Biochemist: The site on this four-helix bundle copper-binding protein from Clostridium mixes greasy side chains with lysines and carboxylates. How does a binder cover the former without stranding the charges away from water?

The target is: MGIVNTGADPYQACIYACGRCAQACYECLDDCLNEEDVNPRKNCVKILIECAKMCEMSVGLMAMNAQFAKDYCKLCATICDKCSQECKMVQDEHCQKCAQECTTCAEECNKMARM

The starting 71-residue minibinder is: NKAKKARLLELNFELAVFQNLFDDVFELKKEVEKEHGASDDIDMNINPVLAYYQAEADAVKVRIAAAEASP

This is the structural model for those sequences.
């Protein structure tokens, strides 16, 4: 069920996962930038921004029922998976929590891409 | 100074992000065209996303120029 639409929305689970992932990526980004030494987190910072922006775009495309939304989900899953891998390399609790959300998002995006 | 250098570093990261996203969607467009054949439908549905990321990159370039010019 969508927010504005009253009918069934096949994308809703993926939309929800992408929204959570984008928020988690921005929260993690802020925490990384507030750390005293950012150097061990440089790769994580870059991919967090990429992942957040792609997830935001994917939410919009899915909500609009865009013709190639499933193809975008394949790309989004790839980026979320890369983000999860980078975040897992950083021992910080916020990076580990973000990695879990990115993994969930990649799983939902892959499911959507196969439909 | 330190604040200026930190700001420019952040802006250059942001620029690289939008350039990477543009490149990724461009490759996606090529893959879709390979599978389905080039068409107006692909252009109409994918080119706006390319334009969006390019516009975001261009906006960051303006902010970089402004940051470089500040005292």
């Amino acid at each position: 069920m969508g927010i504005v639409n009253t009918g069934a929305d096949p994308y809703q689970a993926c939309i929800y996962a992408c929204g959570r992932c984008a928020q988690a990526c921005y929260e993690c980004l802020d925490d990384c930038l507030n750390e005293e030494d950012v150097n061990p987190r440089k790769n994580c910072v870059k991919i967090l921004i990429e992942c957040a922006k792609m997830c935001e775009m994917s939410v919009g495309l899915m909500a609009m029922n865009a013709q190639f939304a499933k193809d975008y989900c394949k790309l989004c899953a790839t980026i979320c998976d890369k983000c999860s891998q980078e975040c897992k390399m950083v021992q910080d609790e916020h990076c580990q929590k973000c990695a879990q959300e990115c993994t969930t998002c990649a799983e939902e995006c892959n499911k959507m891409a196969r439909m | 100074n330190k604040a200026k250098k930190a700001r420019l570093l952040e802006l250059n990261f942001e620029l690289a992000v939008f350039q990477n996203l543009f490149d990724d969607v461009f490759e996606l467009k090529k893959e879709v065209e390979k599978e389905h054949g080039a068409s107006d439908d692909i252009d109409m549905n994918i080119n706006p996303v390319l334009a969006y990321y390019q516009a975001e990159a261009d906006a960051v370039k303006v902010r970089i120029a402004a940051a470089e010019a500040s005292p």

Structural biologist: It lays two helices across the site. Every structure and binding outcome here is computed, not measured. Each variant is compared with the parent, the best design up to that point.

Biochemist: Is N45→A, in the binder's second helix, an upgrade for binding?

Structural biologist: No, it's a predicted downgrade. The asparagine hydrogen-bonds to target Q67 and rests against Q67 and F68. With alanine, no reliable binding arrangement emerges, so this parent may depend on those contacts.

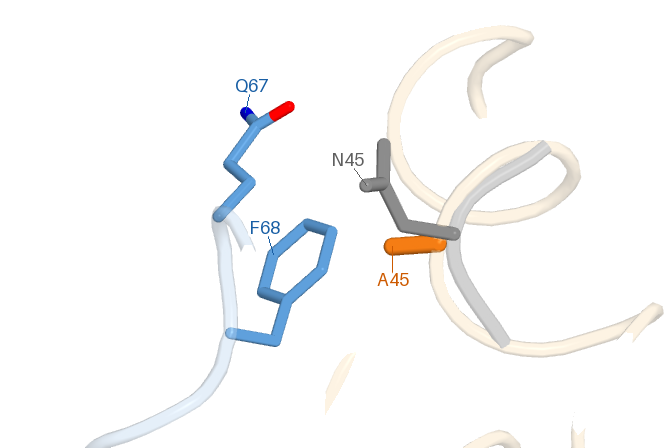
N45→A overlaid on the parent's pose near target Q67 and F68, with the old side chain gray, the new one orange and target residues blue. Dashes in these pictures mark polar contacts in a single prediction; some don't hold up in repeat predictions, and the text doesn't count them.

Biochemist: Does the N20→H variant, in the first helix, bind less well than the parent?

Structural biologist: No, just as well in the prediction. Histidine keeps the hydrogen bond to target E50 and adds packing against it, to no evident benefit. Asparagine stays.

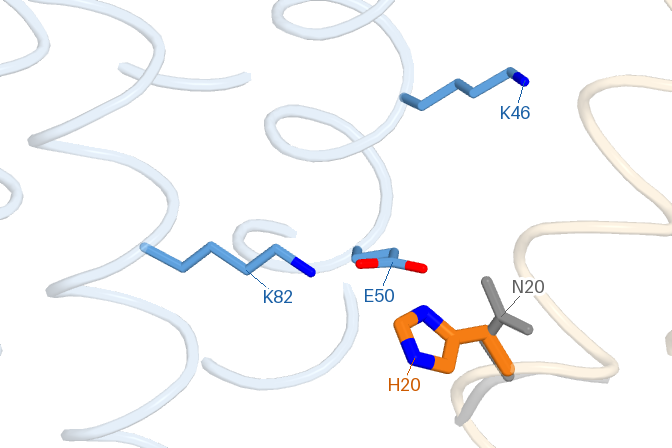
N20→H beside target K46, E50 and K82.

Biochemist: How does I42→W change affinity?

Structural biologist: It's expected to lower it. This second-helix isoleucine sits against target F68, and tryptophan leaves the binder's placement uncertain. The double ring may be too bulky there.

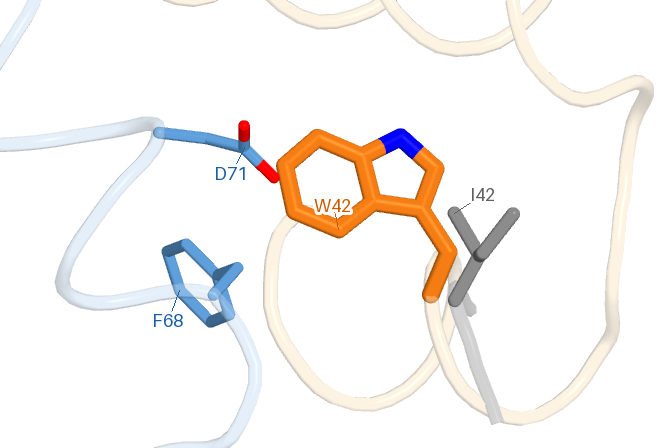
I42→W with target F68 and D71.

Biochemist: After L21→Y, does the binder attach better?

Structural biologist: No, it's predicted to attach less well. Leucine, midway along the first helix, lies against target K53. Tyrosine yields no convincing complex, perhaps because its rigid ring and hydroxyl fit poorly where a compact hydrocarbon sits.

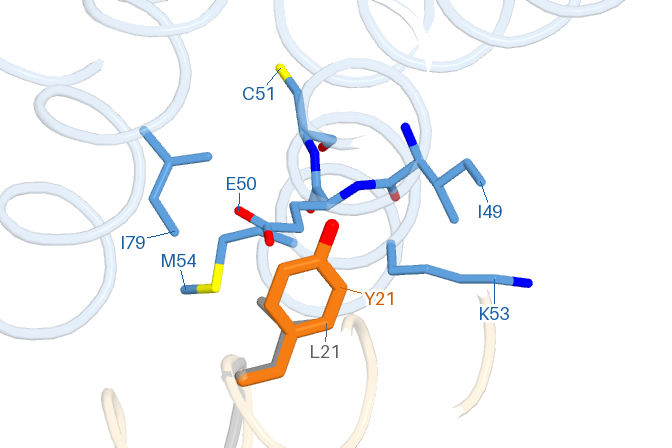
L21→Y overlaid on the parent's pose near target E50, K53, M54 and I79.

Biochemist: Is V32→N an upgrade?

Structural biologist: No, a computed downgrade, without a dependable docking. Late in the first helix, valine touches target F68 and D71. An amide probably pays to shed water beside that phenyl ring and gets little back.

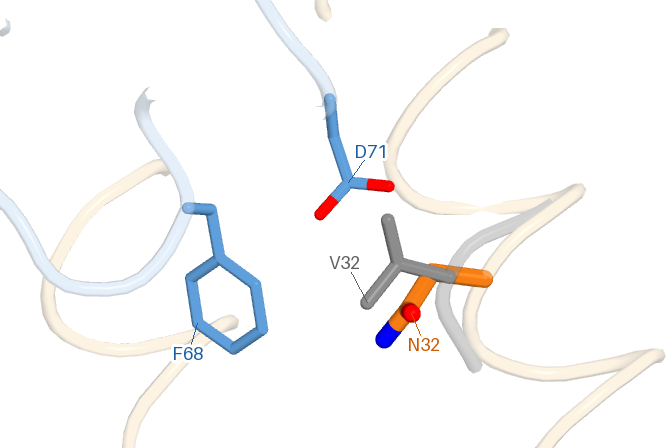
V32→N overlaid on the parent's pose beside target F68 and D71.

Biochemist: Does the Y53→L variant bind less well?

Structural biologist: No, it's modelled to bind just as well. Both side chains reach from the second helix to target M57, so the ring seems dispensable. Binder E14 gains a salt bridge to target K53, while binder L21 and V32 lose contact with target K53 and D71, respectively. The parent keeps tyrosine.

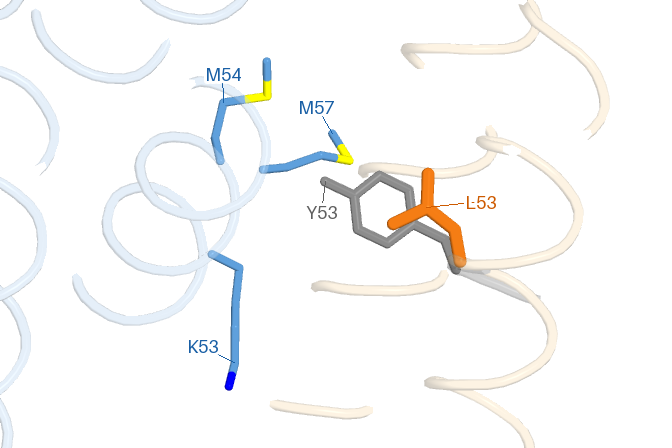
Y53→L with target K53, M54 and M57.

Biochemist: What does L21→R do to affinity?

Structural biologist: It lowers predicted affinity, and the binder can't be placed with confidence. Arginine would bring positive charge to where leucine meets target K53. Together with the tyrosine result, that suggests a dislike of larger, more polar side chains here.

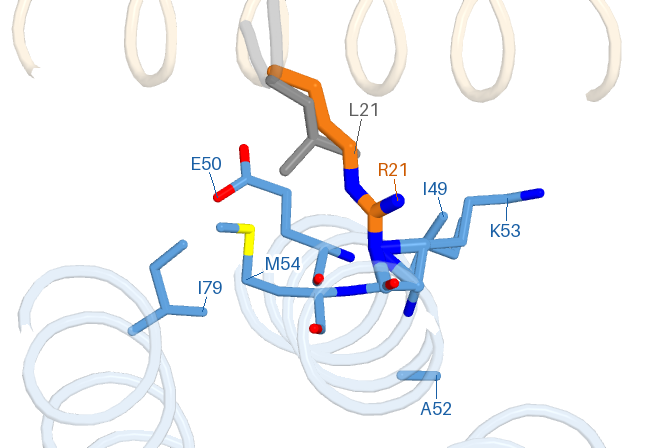
L21→R among target I49, E50, K53 and M54.

Biochemist: Does I46→N make the binder attach better?

Structural biologist: No, less well, by the prediction. This second-helix isoleucine leans on target F68. Asparagine gives no trustworthy structure to inspect, but losing hydrophobic cover on that ring is a plausible cause.

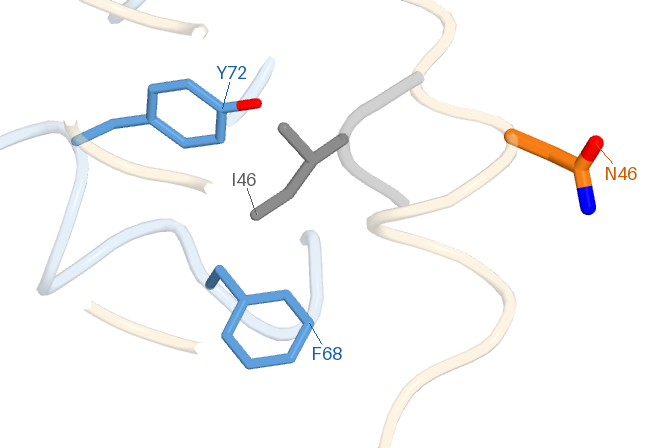
I46→N overlaid on the parent's pose near target F68 and Y72.

Biochemist: Is I46→F an upgrade over the parent?

Structural biologist: Yes, a predicted upgrade. Phenylalanine keeps target F68 and also reaches Y72, probably filling out an aromatic cluster. Binder N45 trades its hydrogen bond to target Q67 for one from its own backbone to target Y72. Binder V17 also picks up target K46, and binder L28 target L75. F46 is carried forward.

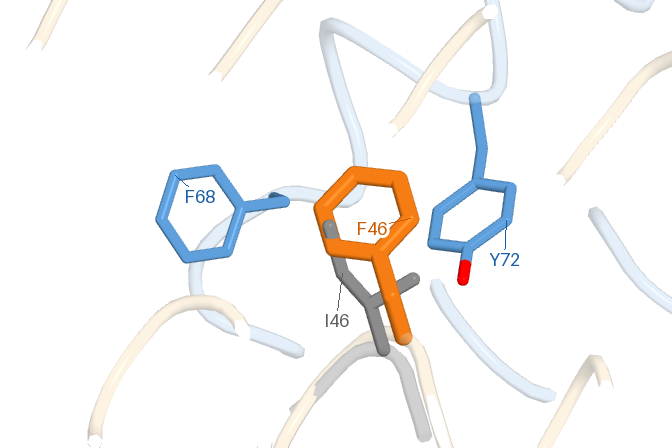
I46→F with target F68 and Y72.

Biochemist: Does the V17→A variant bind less well than that new parent?

Structural biologist: No, it's predicted to bind far better. Valine in the first helix touches target K46, I49 and E50, whereas alanine touches only I49 and E50. The contacts alone don't explain the gain. Alanine favors helices and may let this one seat with less crowding. A17 joins the parent.

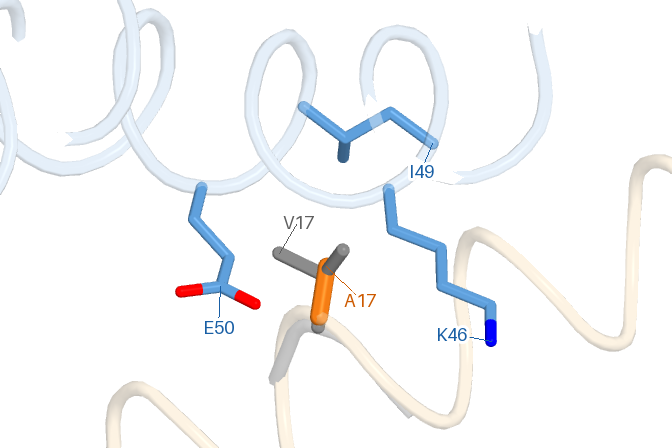
V17→A beside target K46, I49 and E50.

Biochemist: How does D24→V + Y53→V change affinity?

Structural biologist: It probably lowers it, going by the prediction. The valines keep the old contacts, position 24 with target L75 and position 53 with target M57, and a like charge near target E50 disappears. Binder N45 also regains its bond to target Q67. However, binder V25 loses target Y72 and binder V49 loses target M57. Looser packing may outweigh the charge relief, though neither edit can be blamed alone.

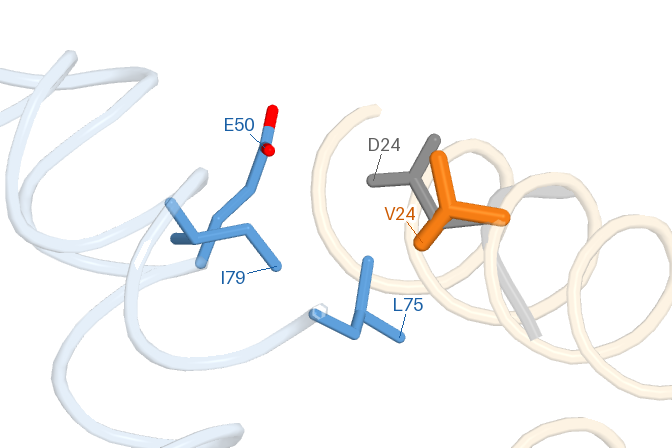
D24→V with target E50, L75 and I79.

Biochemist: After A6→K + F13→I, does the binder attach better?

Structural biologist: Yes, it's modelled to attach better. Early in the first helix, alanine has no steady partner, while lysine hydrogen-bonds to the backbone of target L33 and E35 and lies against V38. Isoleucine retains phenylalanine's contacts with target K42, V45 and K46. Binder K2 gains a salt bridge to target E36, and binder L9 and E14 meet target N39 and I49, though binder A17 loses target E50. The added grip on the target's loop may explain it, but the edits share the credit. Both are carried forward.

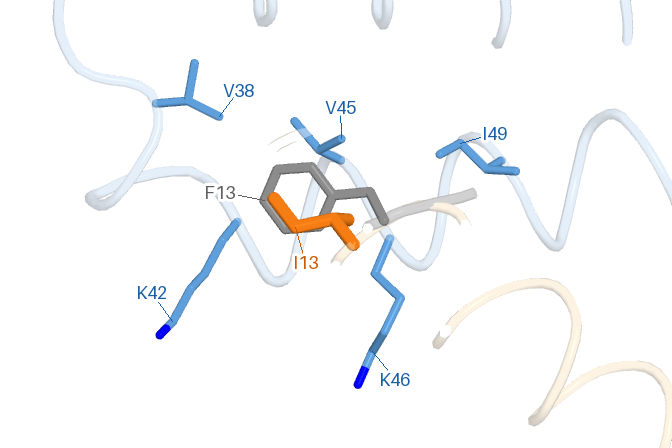
F13→I among target V38, K42, V45, K46 and I49.

Biochemist: Is N20→R + L28→R an upgrade?

Structural biologist: No, it's a large predicted downgrade. Binder R20 forms a salt bridge with target E50 and bonds to the backbone of target K46. Binder R28 pairs with target D71, but sits near target K74 and gives up leucine's packing on target D71, Y72 and L75. Several loop contacts also go, despite gains elsewhere. Exposed salt bridges may not repay lost hydrophobic packing, although the two edits aren't separated.

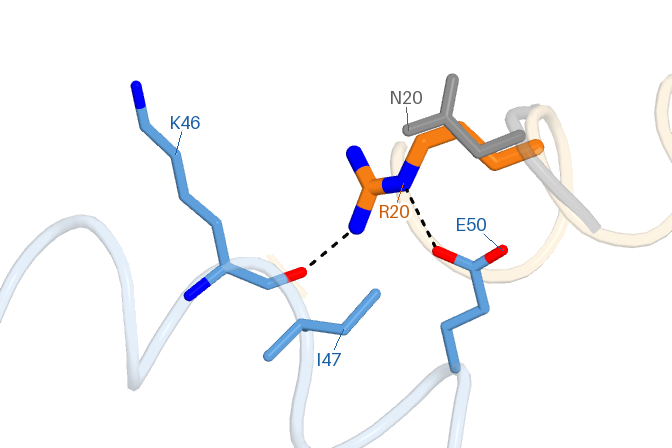
N20→R beside target K46, I47 and E50.

Biochemist: Does the E10→F variant bind less well?

Structural biologist: No, computed binding is about equal. This first-helix glutamate touches target L33, and phenylalanine extends that to target V45 and I49. The contacts don't reveal why more hydrophobic coverage earns nothing. Glutamate stays.

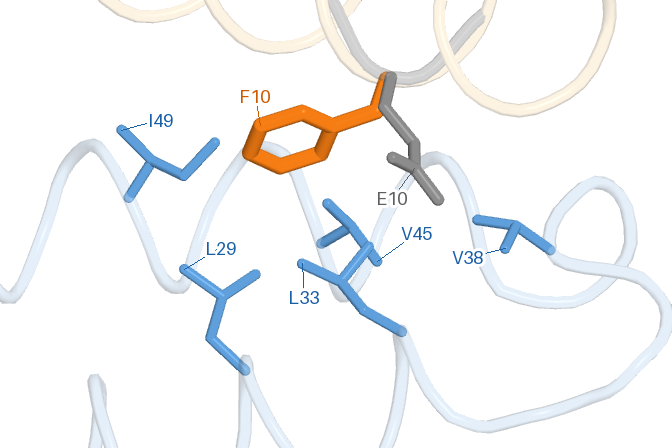
E10→F with target L33, V38, V45 and I49.

Biochemist: How does A17→N + N45→F affect affinity?

Structural biologist: It's expected to lower it. Where alanine touches just target I49, asparagine presses in with hydrogen bonds to the target backbone between V45 and E50. Binder F45 contacts target L61, F68 and Y72 but loses the backbone bond to Y72. Binder K2 and K6 lose their polar links around the loop. Crowding at 17 would fit the valine result, but either edit could be responsible.

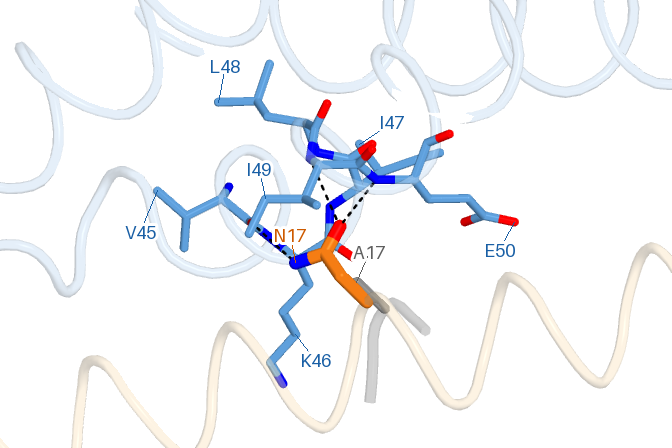
A17→N alongside target V45 through E50.

Biochemist: With I13→Y, does the binder attach better?

Structural biologist: No, it's predicted to attach less well. Tyrosine meets the same target K42, V45 and K46, and binder A17 regains target E50. But binder K2 loses its salt bridge and binder K6 its bonds to the target backbone. The larger ring may nudge the start of the helix away from the loop.

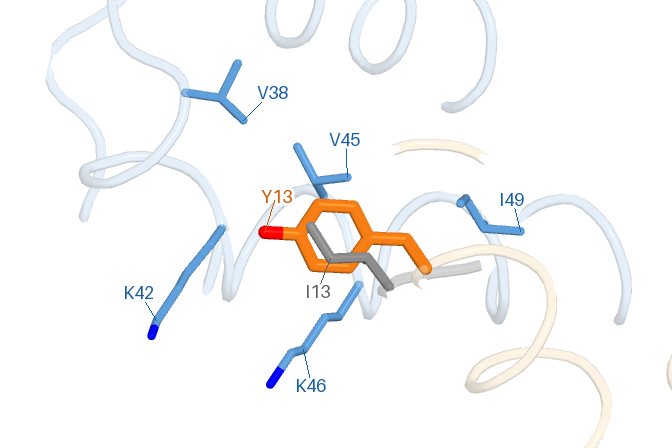
I13→Y among target V38, K42, V45, K46 and I49.

Biochemist: Is N45→E an upgrade?

Structural biologist: No, a sideways move in the prediction. Glutamate touches target A66, F68 and Y72 and bonds to the backbone of target Q67 and F68, while the bond to Y72 goes. The exchange seems even, and the parent stands.

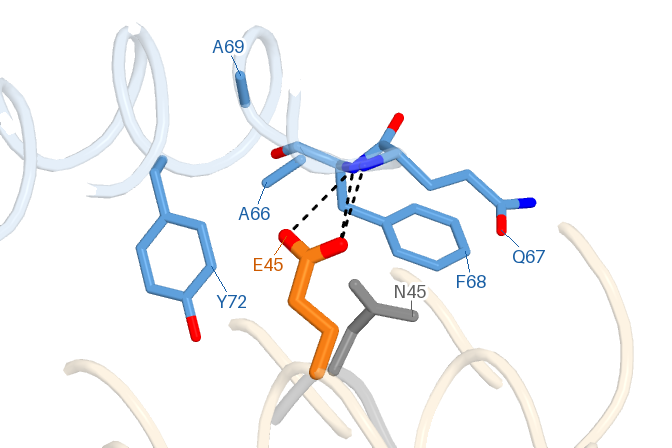
N45→E with target A66, Q67, F68 and Y72.

Biochemist: Does the N20→E + Y53→M variant bind less well?

Structural biologist: No, just as well, as modelled. Glutamate swaps the hydrogen bond to target E50 for a salt bridge with target K46, but remains near E50's negative charge, so the effects may cancel. Methionine keeps tyrosine's contact with target M57, while packing elsewhere shifts both ways. Neither edit is kept.

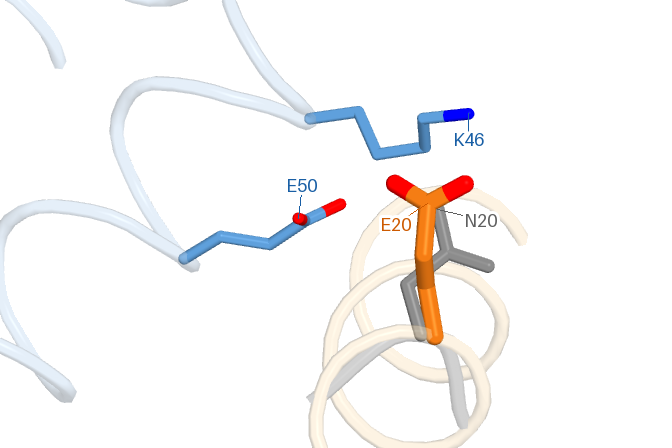
N20→E beside target K46 and E50.

Biochemist: How does N45→G change affinity?

Structural biologist: It probably leaves it unchanged, by the prediction, so asparagine stays. Glycine loses the packing on target F68 but keeps the bond to target Y72, which needs only binder backbone. Alanine's earlier cost comes in a parent that still bonds to target Q67, so this side chain's importance seems to depend on the rest of the interface.

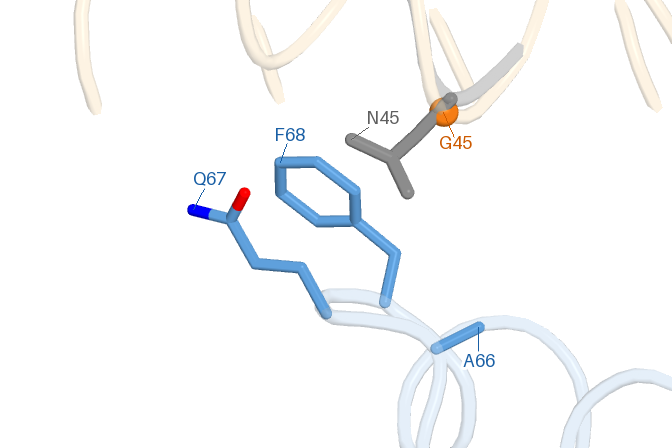
N45→G near target A66, Q67 and F68.

Biochemist: Which design comes out best overall?

Structural biologist: The one carrying A6→K + F13→I + V17→A + I46→F. It's predicted to bind far better than the start, with a confidently modelled interface.

Its sequence is: NKAKKKRLLELNIELAAFQNLFDDVFELKKEVEKEHGASDDIDMNFNPVLAYYQAEADAVKVRIAAAEASP

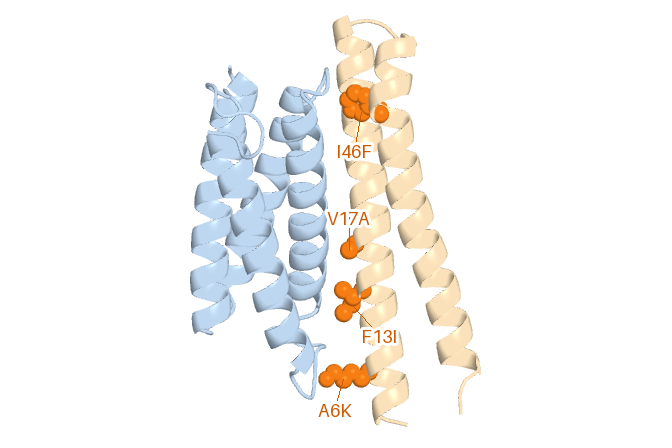
The whole final complex, with the target pale blue, the binder pale orange and side chains that differ from the start as orange spheres.

Biochemist: So what does this target want from a binder?

Structural biologist: The predictions favor hydrophobic cover over target F68, Y72 and L75, from an aromatic at binder 46 and aliphatic side chains at 25, 28, 32, 42 and 49. Along the first helix, they favor a small alanine at 17 against target I49 and leucine at 21 against target K53. Lysine at 6 and isoleucine at 13 are favored as a pair, with binder K2 and K6 holding the loop around target E35 and E36. Binder positions 10, 20 and 53 tolerate some change, as does 45 in the final setting.

They disfavor asparagine at binder 32 or 46, tryptophan at 42, tyrosine at 13, larger polar residues at 21 and extra bulk at 17. They also suggest caution about trading hydrophobic packing for salt bridges. On this surface, predicted binding seems to follow how well a side chain fits more than how much it touches.